The target was the ribonuclease P protein component from a Paceibacterota bacterium.

Target sequence: MLPKPKRLTKDDFKGIKPRIIFRGSFVDVAALYTPNTTLSRFSCVIAKKRIKKAVERNRIKRKVYHALKMYIPEKNYIVVIYPKITILSTSYTQISNEIKLAFATL

Starting nanobody, numbered sequentially along its chain: QVQLQESGGGLVQAGGSLRLSCAASGSSLSLYNVGWYRQAPGKQRELVAVINSRETAYADSVKGRFTISRDNAKNTVYLQMDSLRPEDTAVYYCNAKSPVDRDLNYWGQGTQVTVSS

Predicted starting complex, target first:
Amino acid sequence: MLPKPKRLTKDDFKGIKPRIIFRGSFVDVAALYTPNTTLSRFSCVIAKKRIKKAVERNRIKRKVYHALKMYIPEKNYIVVIYPKITILSTSYTQISNEIKLAFATL
Amino acid sequence: QVQLQESGGGLVQAGGSLRLSCAASGSSLSLYNVGWYRQAPGKQRELVAVINSRETAYADSVKGRFTISRDNAKNTVYLQMDSLRPEDTAVYYCNAKSPVDRDLNYWGQGTQVTVSS
């Protein structure tokens, strides 16, 4: 099995602007093709003003990262997941299905 | 260059079925990620189903009712739509996007599906 995708770092965002490729009920997904990158990289961005409690933001990020690792292409993409407020009342299975659907278009 | 032609739309009563076809010319659809999108009046276009070389995937709203499939000999992708509901009323579009050449992204002109109660 190839190495797993990594979390994005501050340097990964310099000069990089992923475009929205999928607008779902629970998440929007942005992606950028990076052919010289050996591993795909990812982030989940939740504005503090949208979800104030850190414990809730971290819980959402864990669900999203778990689903993302199952479906993200292993190489050549930078991916940013933008949860919508509707994600707070959503099952893991629904989140996982939307992420699968988004990545099936890549 | 690929041309896509959708067909099979029409008027159907709730609970009924339709099969949409997306026939391609110019290149084999087996080289593409093929998706069905739909757009209802006043709404954003949404992805309904996709078939690629590994798998199929569906929006939650249609899972269990719609089935995407491919017939490579006819260079055609289908969307079987069962248990149709009034909220499935939309223009349905076929999209073919190359996973290896990002500039190769083709759309059909759409076919209307209208589900009456």

All structures and binding effects described here came from computation, with no laboratory measurement.

The first step paired Val50Tyr in the binder's CDR2 with Lys97Gly in CDR3. Val50 had rested against the target's helical Ala104, while Lys97 only grazed target Thr105. The result was a large predicted loss, and the variant could not be placed reliably on the target. Added bulk at 50 or the missing side chain at 97 could have been responsible.

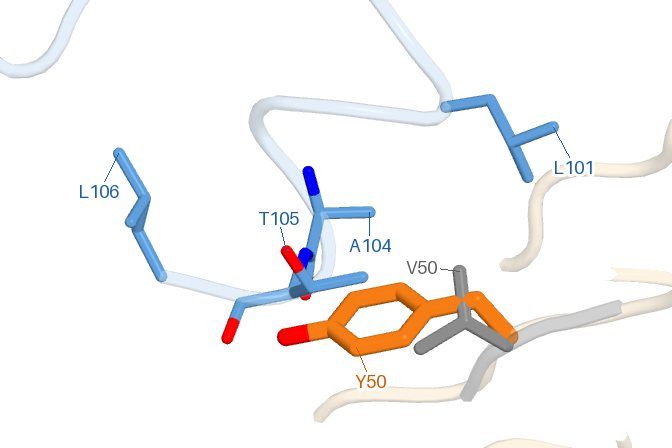
Val50Tyr, overlaid on the earlier pose near target Leu101, Ala104, Thr105 and Leu106, with the old side chain gray, the new one orange and target residues blue. Throughout, dashed lines are the polar contacts of just the one model drawn; only those that persist from model to model count as bonds in the text.

Arg102Phe changed a CDR3 residue that lay against target Tyr33. It gave a predicted gain and became the incumbent. Phe102 contacted target Arg19, Ile21, Ala31, Leu32, Tyr77 and Leu106, while the binder's Val100 took over the contact with Tyr33. This largely nonpolar patch, built mostly from strands, probably suited an aromatic ring better than a charged group. The gain came despite the loss of a salt bridge between binder Glu55 and target Lys100.

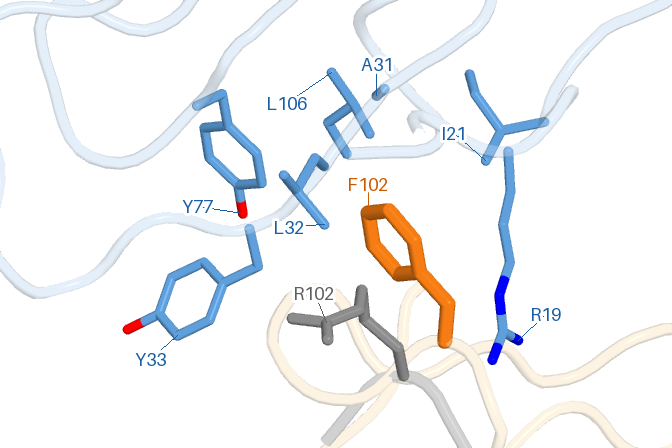
Arg102Phe, with the old binder overlaid on the new pose, among target Arg19, Ile21, Ala31, Leu32, Tyr33, Tyr77 and Leu106.

Pro99Leu altered a CDR3 residue whose backbone now formed a hydrogen bond with target Tyr77. The predicted effect was strongly negative, and no dependable binding arrangement emerged. Proline restricts the backbone, so it may have held the loop in a shape that presented both this bond and Phe102.

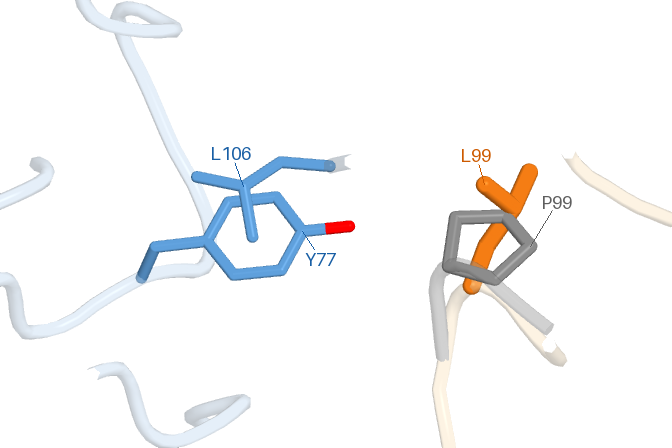
Pro99Leu beside target Tyr77 and Leu106.

Asn52Ala and Phe102Tyr came together next. In CDR2, Asn52 had hydrogen-bonded to the backbone of target Ala104, and Phe102 had occupied the nonpolar patch. A large predicted loss followed, with the pose left uncertain. Alanine's side chain cannot form that bond, and tyrosine brings a hydroxyl that is costly to bury, but the two effects could not be separated.

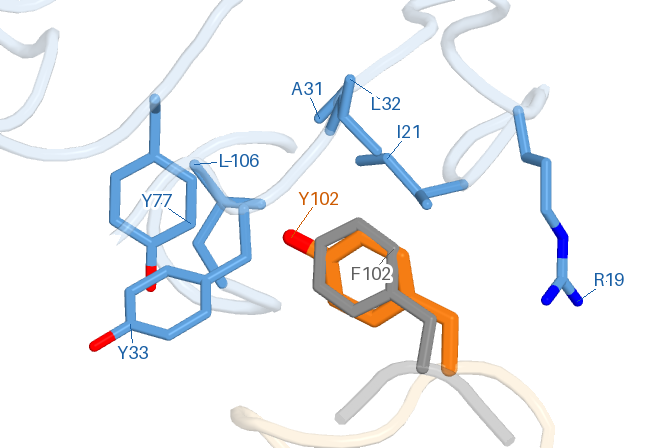
Phe102Tyr among target Arg19, Ile21, Ala31, Leu32, Tyr33, Tyr77 and Leu106.

Val50Trp replaced a valine that by then touched both Ala104 and Thr105 of the target. It produced a large predicted loss. Trp50 kept both contacts and even added a hydrogen bond to the Ala104 backbone, although binder Asn33 no longer lay against Thr105. The contacts did not readily explain so large a loss, though the big ring may have crowded the helix.

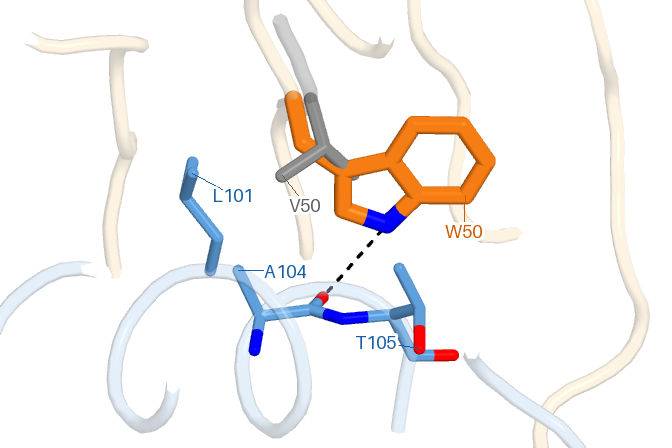
Val50Trp next to target Leu101, Ala104 and Thr105.

Ala57Leu enlarged a CDR2 residue that sat against Lys100 and Leu101 on the same target helix. The predicted effect was negative by a wide margin. Leucine additionally reached target Ala104, but the binder's Tyr58, Asp60 and Lys63 each lost an interaction with target Asn97. The larger side chain plausibly pushed this part of the binder away, trading several interactions for one new contact.

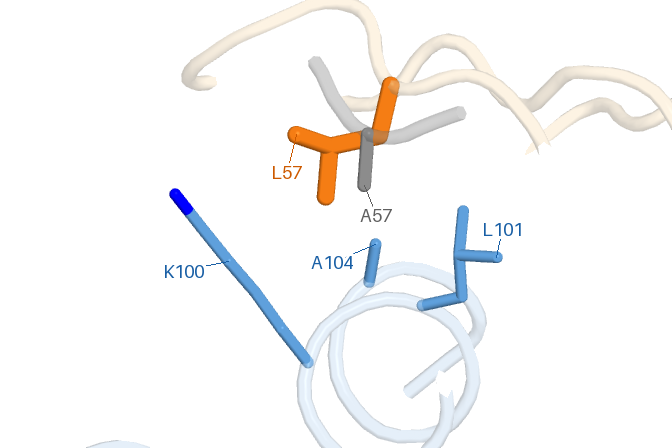
Ala57Leu against target Lys100, Leu101 and Ala104.

The next step combined Pro99Ala, at the backbone bond to target Tyr77, with Phe102Met in the nonpolar patch. The pair brought a predicted loss. Ala99 merely brushed Tyr77, and Met102 made only faint contact with target Ile21, Ala31, Tyr33 and Tyr77. A looser loop and a flexible chain in place of a flat ring could each have contributed.

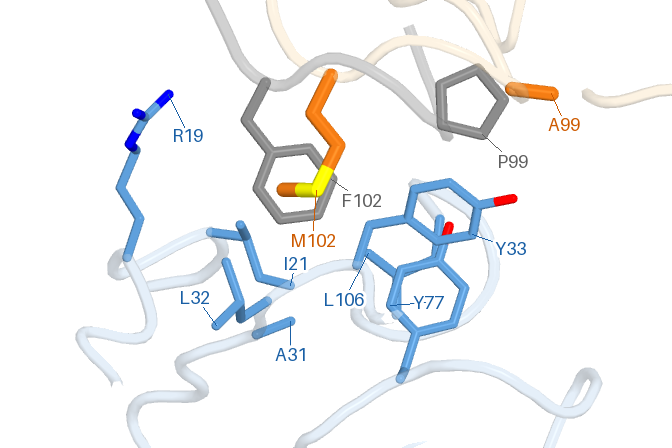
Phe102Met and Pro99Ala near target Ile21, Ala31, Leu32, Tyr33, Tyr77 and Leu106.

Asn33Phe in CDR1 was tried with Arg54Phe in CDR2. Asn33 had touched target Thr105 and hydrogen-bonded to the backbones of Thr105 and Leu106, while Arg54 also bonded to the Leu106 backbone. The predicted loss was large, and the modelling found no trustworthy pose. Both mutations put nonpolar rings beside exposed backbone at the end of the target chain, so either may have fitted badly.

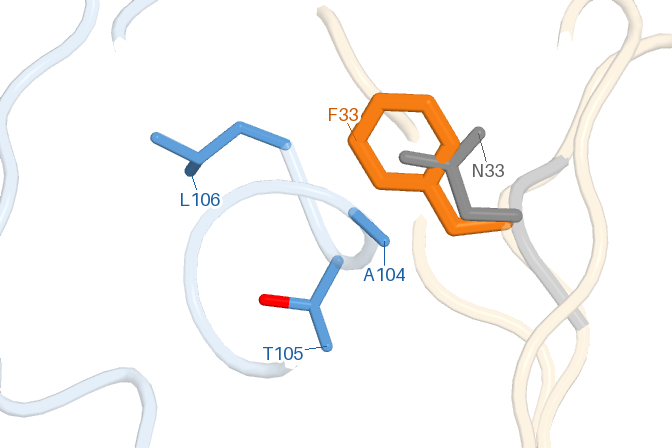
Asn33Phe, overlaid on the earlier pose, near target Ala104, Thr105 and Leu106.

Asn33Gly removed the side chain behind those same bonds to target Thr105 and Leu106. The predicted effect was essentially neutral, and the incumbent stayed. Gly33 scarcely reached Thr105, but binder Asn52 gained a hydrogen bond to the Leu106 backbone and binder Pro99 came against Leu106. Other residues apparently compensated, suggesting that the asparagine was dispensable.

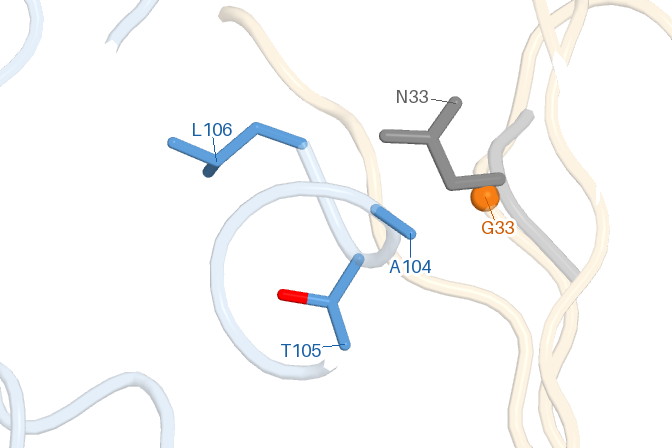
Asn33Gly near target Ala104, Thr105 and Leu106.

Lys97Val was then paired with Phe102Arg. In the incumbent, Lys97 hydrogen-bonded to the backbone of target Ile21, and Phe102 covered the nonpolar patch. The predicted effect was negative. Val97 made only a glancing contact with target Thr105, while Arg102 bonded to the Thr105 backbone and gave up the patch. Either the shorter reach at 97 or the missing ring could account for the loss.

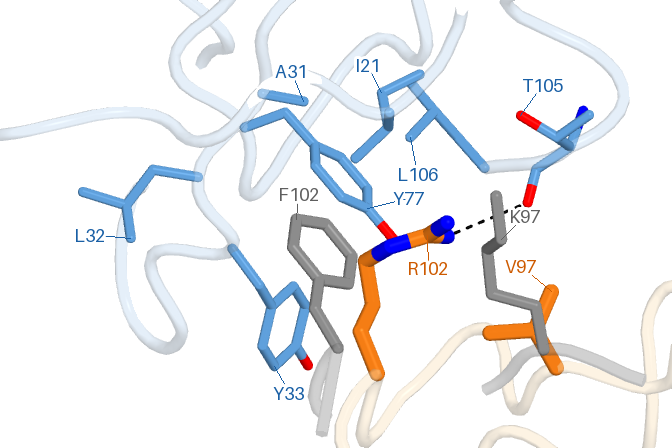
Phe102Arg and Lys97Val near target Ile21, Ala31, Leu32, Tyr33, Tyr77, Thr105 and Leu106.

Lys97Arg kept the positive charge on the residue bonded to the target's Ile21 backbone. Its predicted effect was positive, and it joined Phe102 in a new incumbent. Arg97 retained that bond, lay against Ile21, and added hydrogen bonds to both the backbone and side chain of target Thr105. Arginine's broad guanidinium group has several donors, which probably let it bridge the strand and the helix.

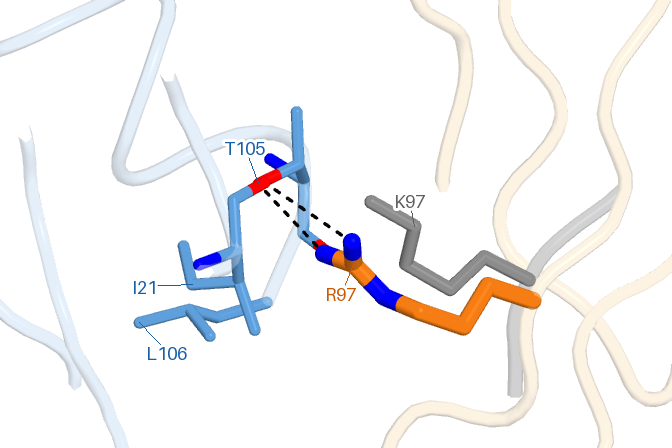
Lys97Arg among target Ile21, Thr105 and Leu106.

Arg54Ile changed the CDR2 residue that hydrogen-bonded to the backbone of target Leu106. A large predicted loss resulted. Ile54 held no lasting contact with the target, presumably because a shorter, nonpolar side chain could not engage the polar groups that arginine reached.

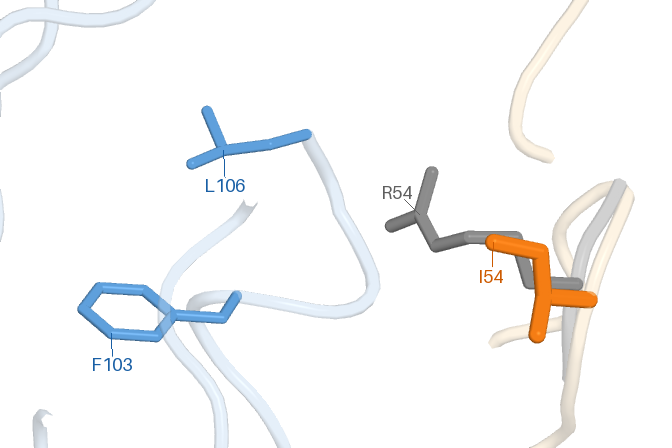
Arg54Ile near target Phe103 and Leu106.

Arg54Leu replaced the same arginine, bonded to target Leu106, with a side chain that branches farther from the backbone. The predicted effect was again strongly negative. Leucine also found no stable partner, which suggested that the problem was lost reach or polarity more than isoleucine's particular shape.

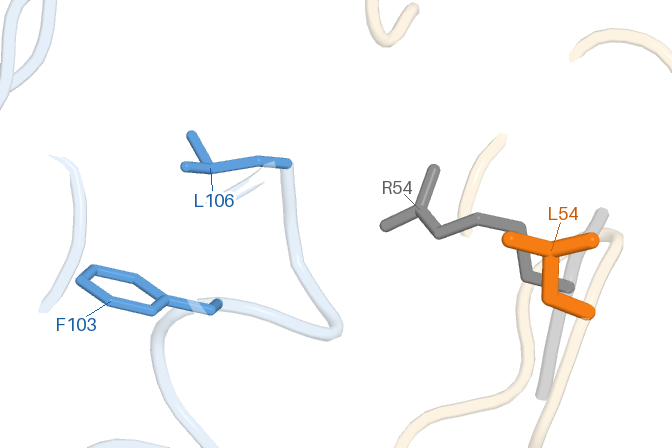
Arg54Leu near target Phe103 and Leu106.

Pro99Thr and Phe102Val revisited the backbone bond to target Tyr77 and the ring in the nonpolar patch. Together they gave a predicted loss. Thr99 hardly met Tyr77, and Val102 kept target Ile21, Leu32, Tyr77 and Leu106 but missed Arg19 and Ala31. Binder Arg54 also lost its bond to Leu106, and Arg97 its bonds to Thr105. Either mutation may have shifted CDR3 enough to disturb its neighbours.

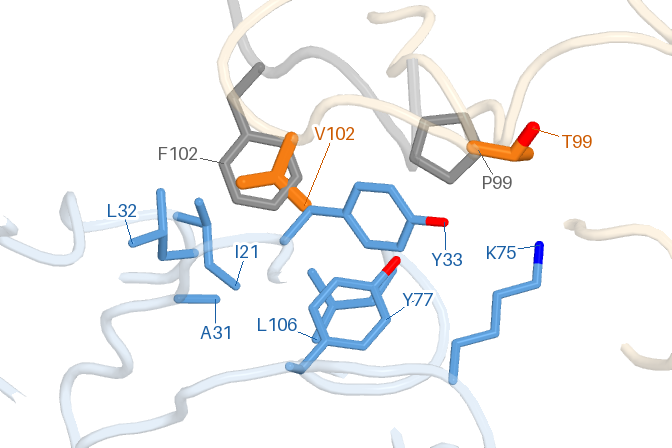
Phe102Val and Pro99Thr near target Ile21, Ala31, Leu32, Tyr33, Lys75, Tyr77 and Leu106.

Phe102Arg, on its own, exchanged the ring in the nonpolar patch for the starting residue, this time with Arg97 present. The predicted loss was large. Arg102 leaned on target Tyr33 and hydrogen-bonded to Tyr77, and the salt bridge from binder Glu55 to target Lys100 returned. However, binder Asn33 and Val50 lost contact with target Thr105. The polar interactions apparently could not replace the nonpolar surface that phenylalanine buried.

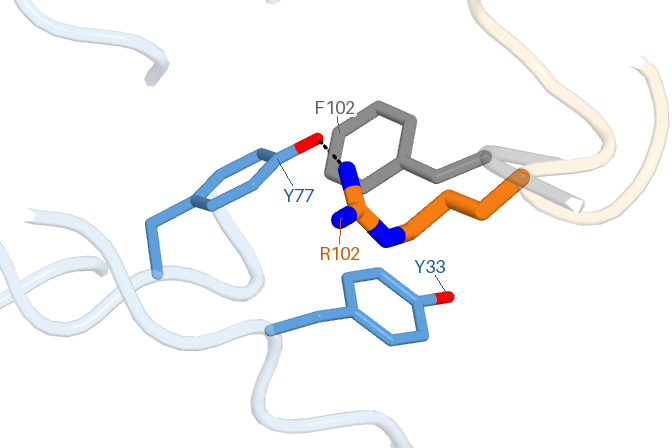
Phe102Arg, with the old binder overlaid on the new pose, beside target Tyr33 and Tyr77.

Asn33Pro was combined with Ser53Arg in CDR2. Asn33 had been bonded to the backbones of target Thr105 and Leu106, whereas Ser53 had no consistent partner. The pair yielded a predicted gain, and both mutations entered the incumbent. Pro33 rested on Thr105 without the hydrogen bonds, and Arg53 formed a salt bridge with Glu74 in a target loop, although it also came near the like-charged Lys75. Binder Arg54 traded its Leu106 bond for contact with Glu74, so that particular bond was not essential. The salt bridge and a stiffer CDR1 were both plausible benefits, but neither mutation was tested alone.

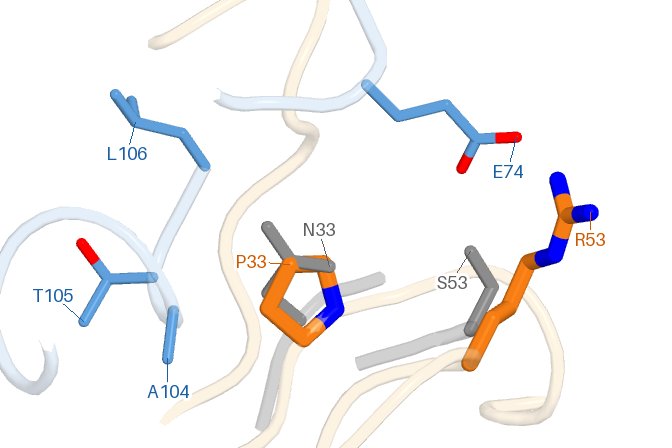
Asn33Pro and Ser53Arg near target Glu74, Ala104, Thr105 and Leu106.

Arg97Val and Phe102Arg together changed the bridge between target Ile21 and Thr105 and the ring in the nonpolar patch. The outcome was a large predicted loss. Val97 only skimmed Thr105, Arg102 sat by target Tyr33 and Tyr77, and binder Pro99 lost its contacts with target Lys75 and Tyr77. Phe102Arg had been harmful alone, so the valine's share was unclear.

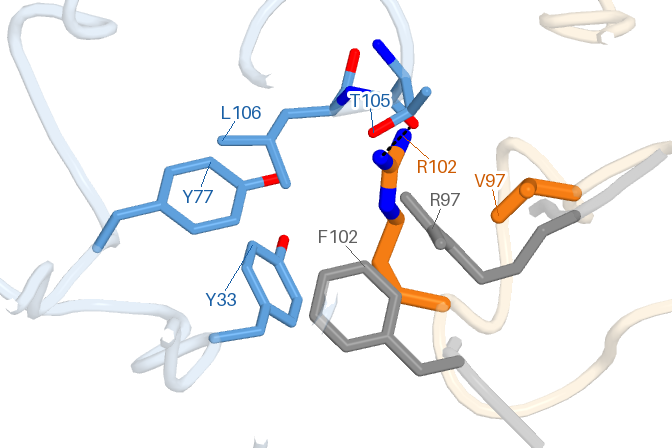
Phe102Arg and Arg97Val, with the old binder overlaid on the new pose, near target Tyr33, Tyr77, Thr105 and Leu106.

Tyr58His altered a CDR2 residue whose backbone hydrogen-bonded to target Asn97. There was no appreciable predicted change, so the incumbent kept its tyrosine. His58 made the same bond, as might be expected of an interaction that does not use the side chain.

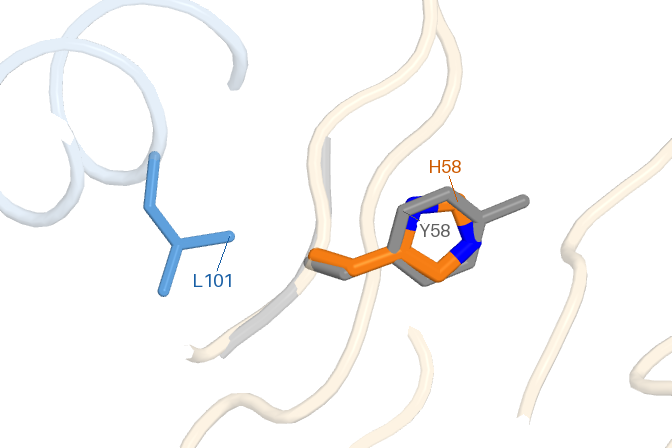
Tyr58His near target Leu101.

Arg97Gln put a shorter, uncharged polar residue in place of the arginine linking target Ile21 and Thr105. The predicted effect was negative. Gln97 kept no regular contact with the target, and the binder's Pro99 and Val100 both lost touch with target Lys75. Being able to form hydrogen bonds was apparently not enough without arginine's length or charge.

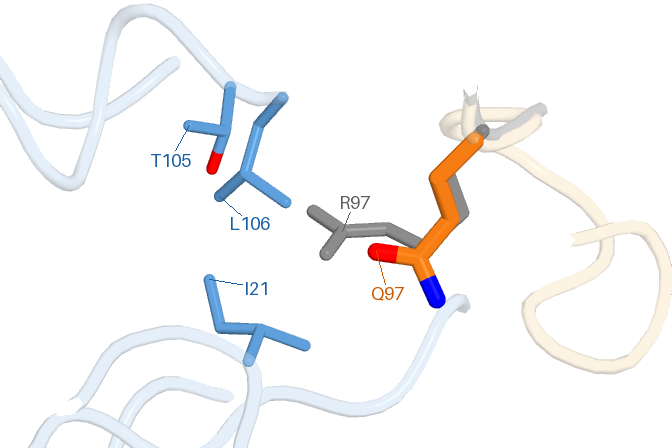
Arg97Gln near target Ile21, Thr105 and Leu106.

The best design overall carried Asn33Pro, Ser53Arg, Lys97Arg and Arg102Phe. It showed a large predicted gain over the starting nanobody, and its interface was modelled with confidence.

Final sequence: QVQLQESGGGLVQAGGSLRLSCAASGSSLSLYPVGWYRQAPGKQRELVAVINRRETAYADSVKGRFTISRDNAKNTVYLQMDSLRPEDTAVYYCNARSPVDFDLNYWGQGTQVTVSS

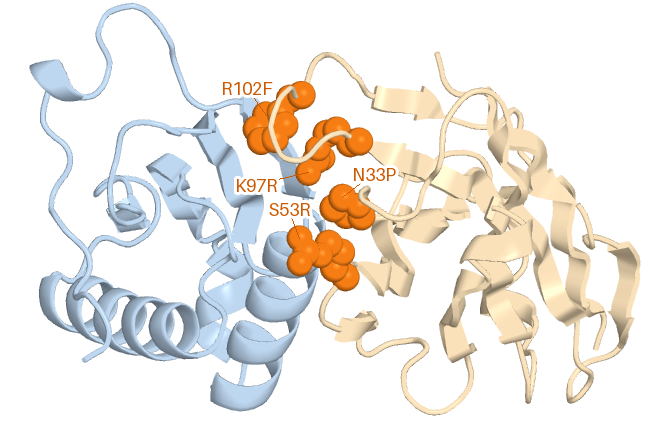
The whole final complex, with the target pale blue, the binder pale orange and the side chains that differ from the start shown as orange spheres.

For this target, the predictions favor an interface anchored by CDR3. Binder position 102 did best with phenylalanine, covering target Ile21, Ala31, Tyr77 and Leu106 beside Arg19, which also formed a salt bridge with binder Asp103. Position 97 favored arginine, long enough and with enough donors to link target Ile21 and Thr105. Proline was preferred at 99, since every variant that replaced it fared worse.

Along the target helix, the predictions favor compact residues at binder positions 50 and 57, where valine and alanine left room for the surrounding contacts. These included the hydrogen bonds from binder Asn52 to target Ala104 and from binder Tyr58, Asp60 and Lys63 to target Asn97. Near target Glu74, they favor keeping Arg54 and adding Arg53, the latter supported only in combination with Pro33. Binder positions 33 and 58 tolerated some change. The choices to avoid, by these predictions, are bulky side chains against the helix, aliphatic residues at 54, a short side chain at 97 and arginine in place of the ring at 102.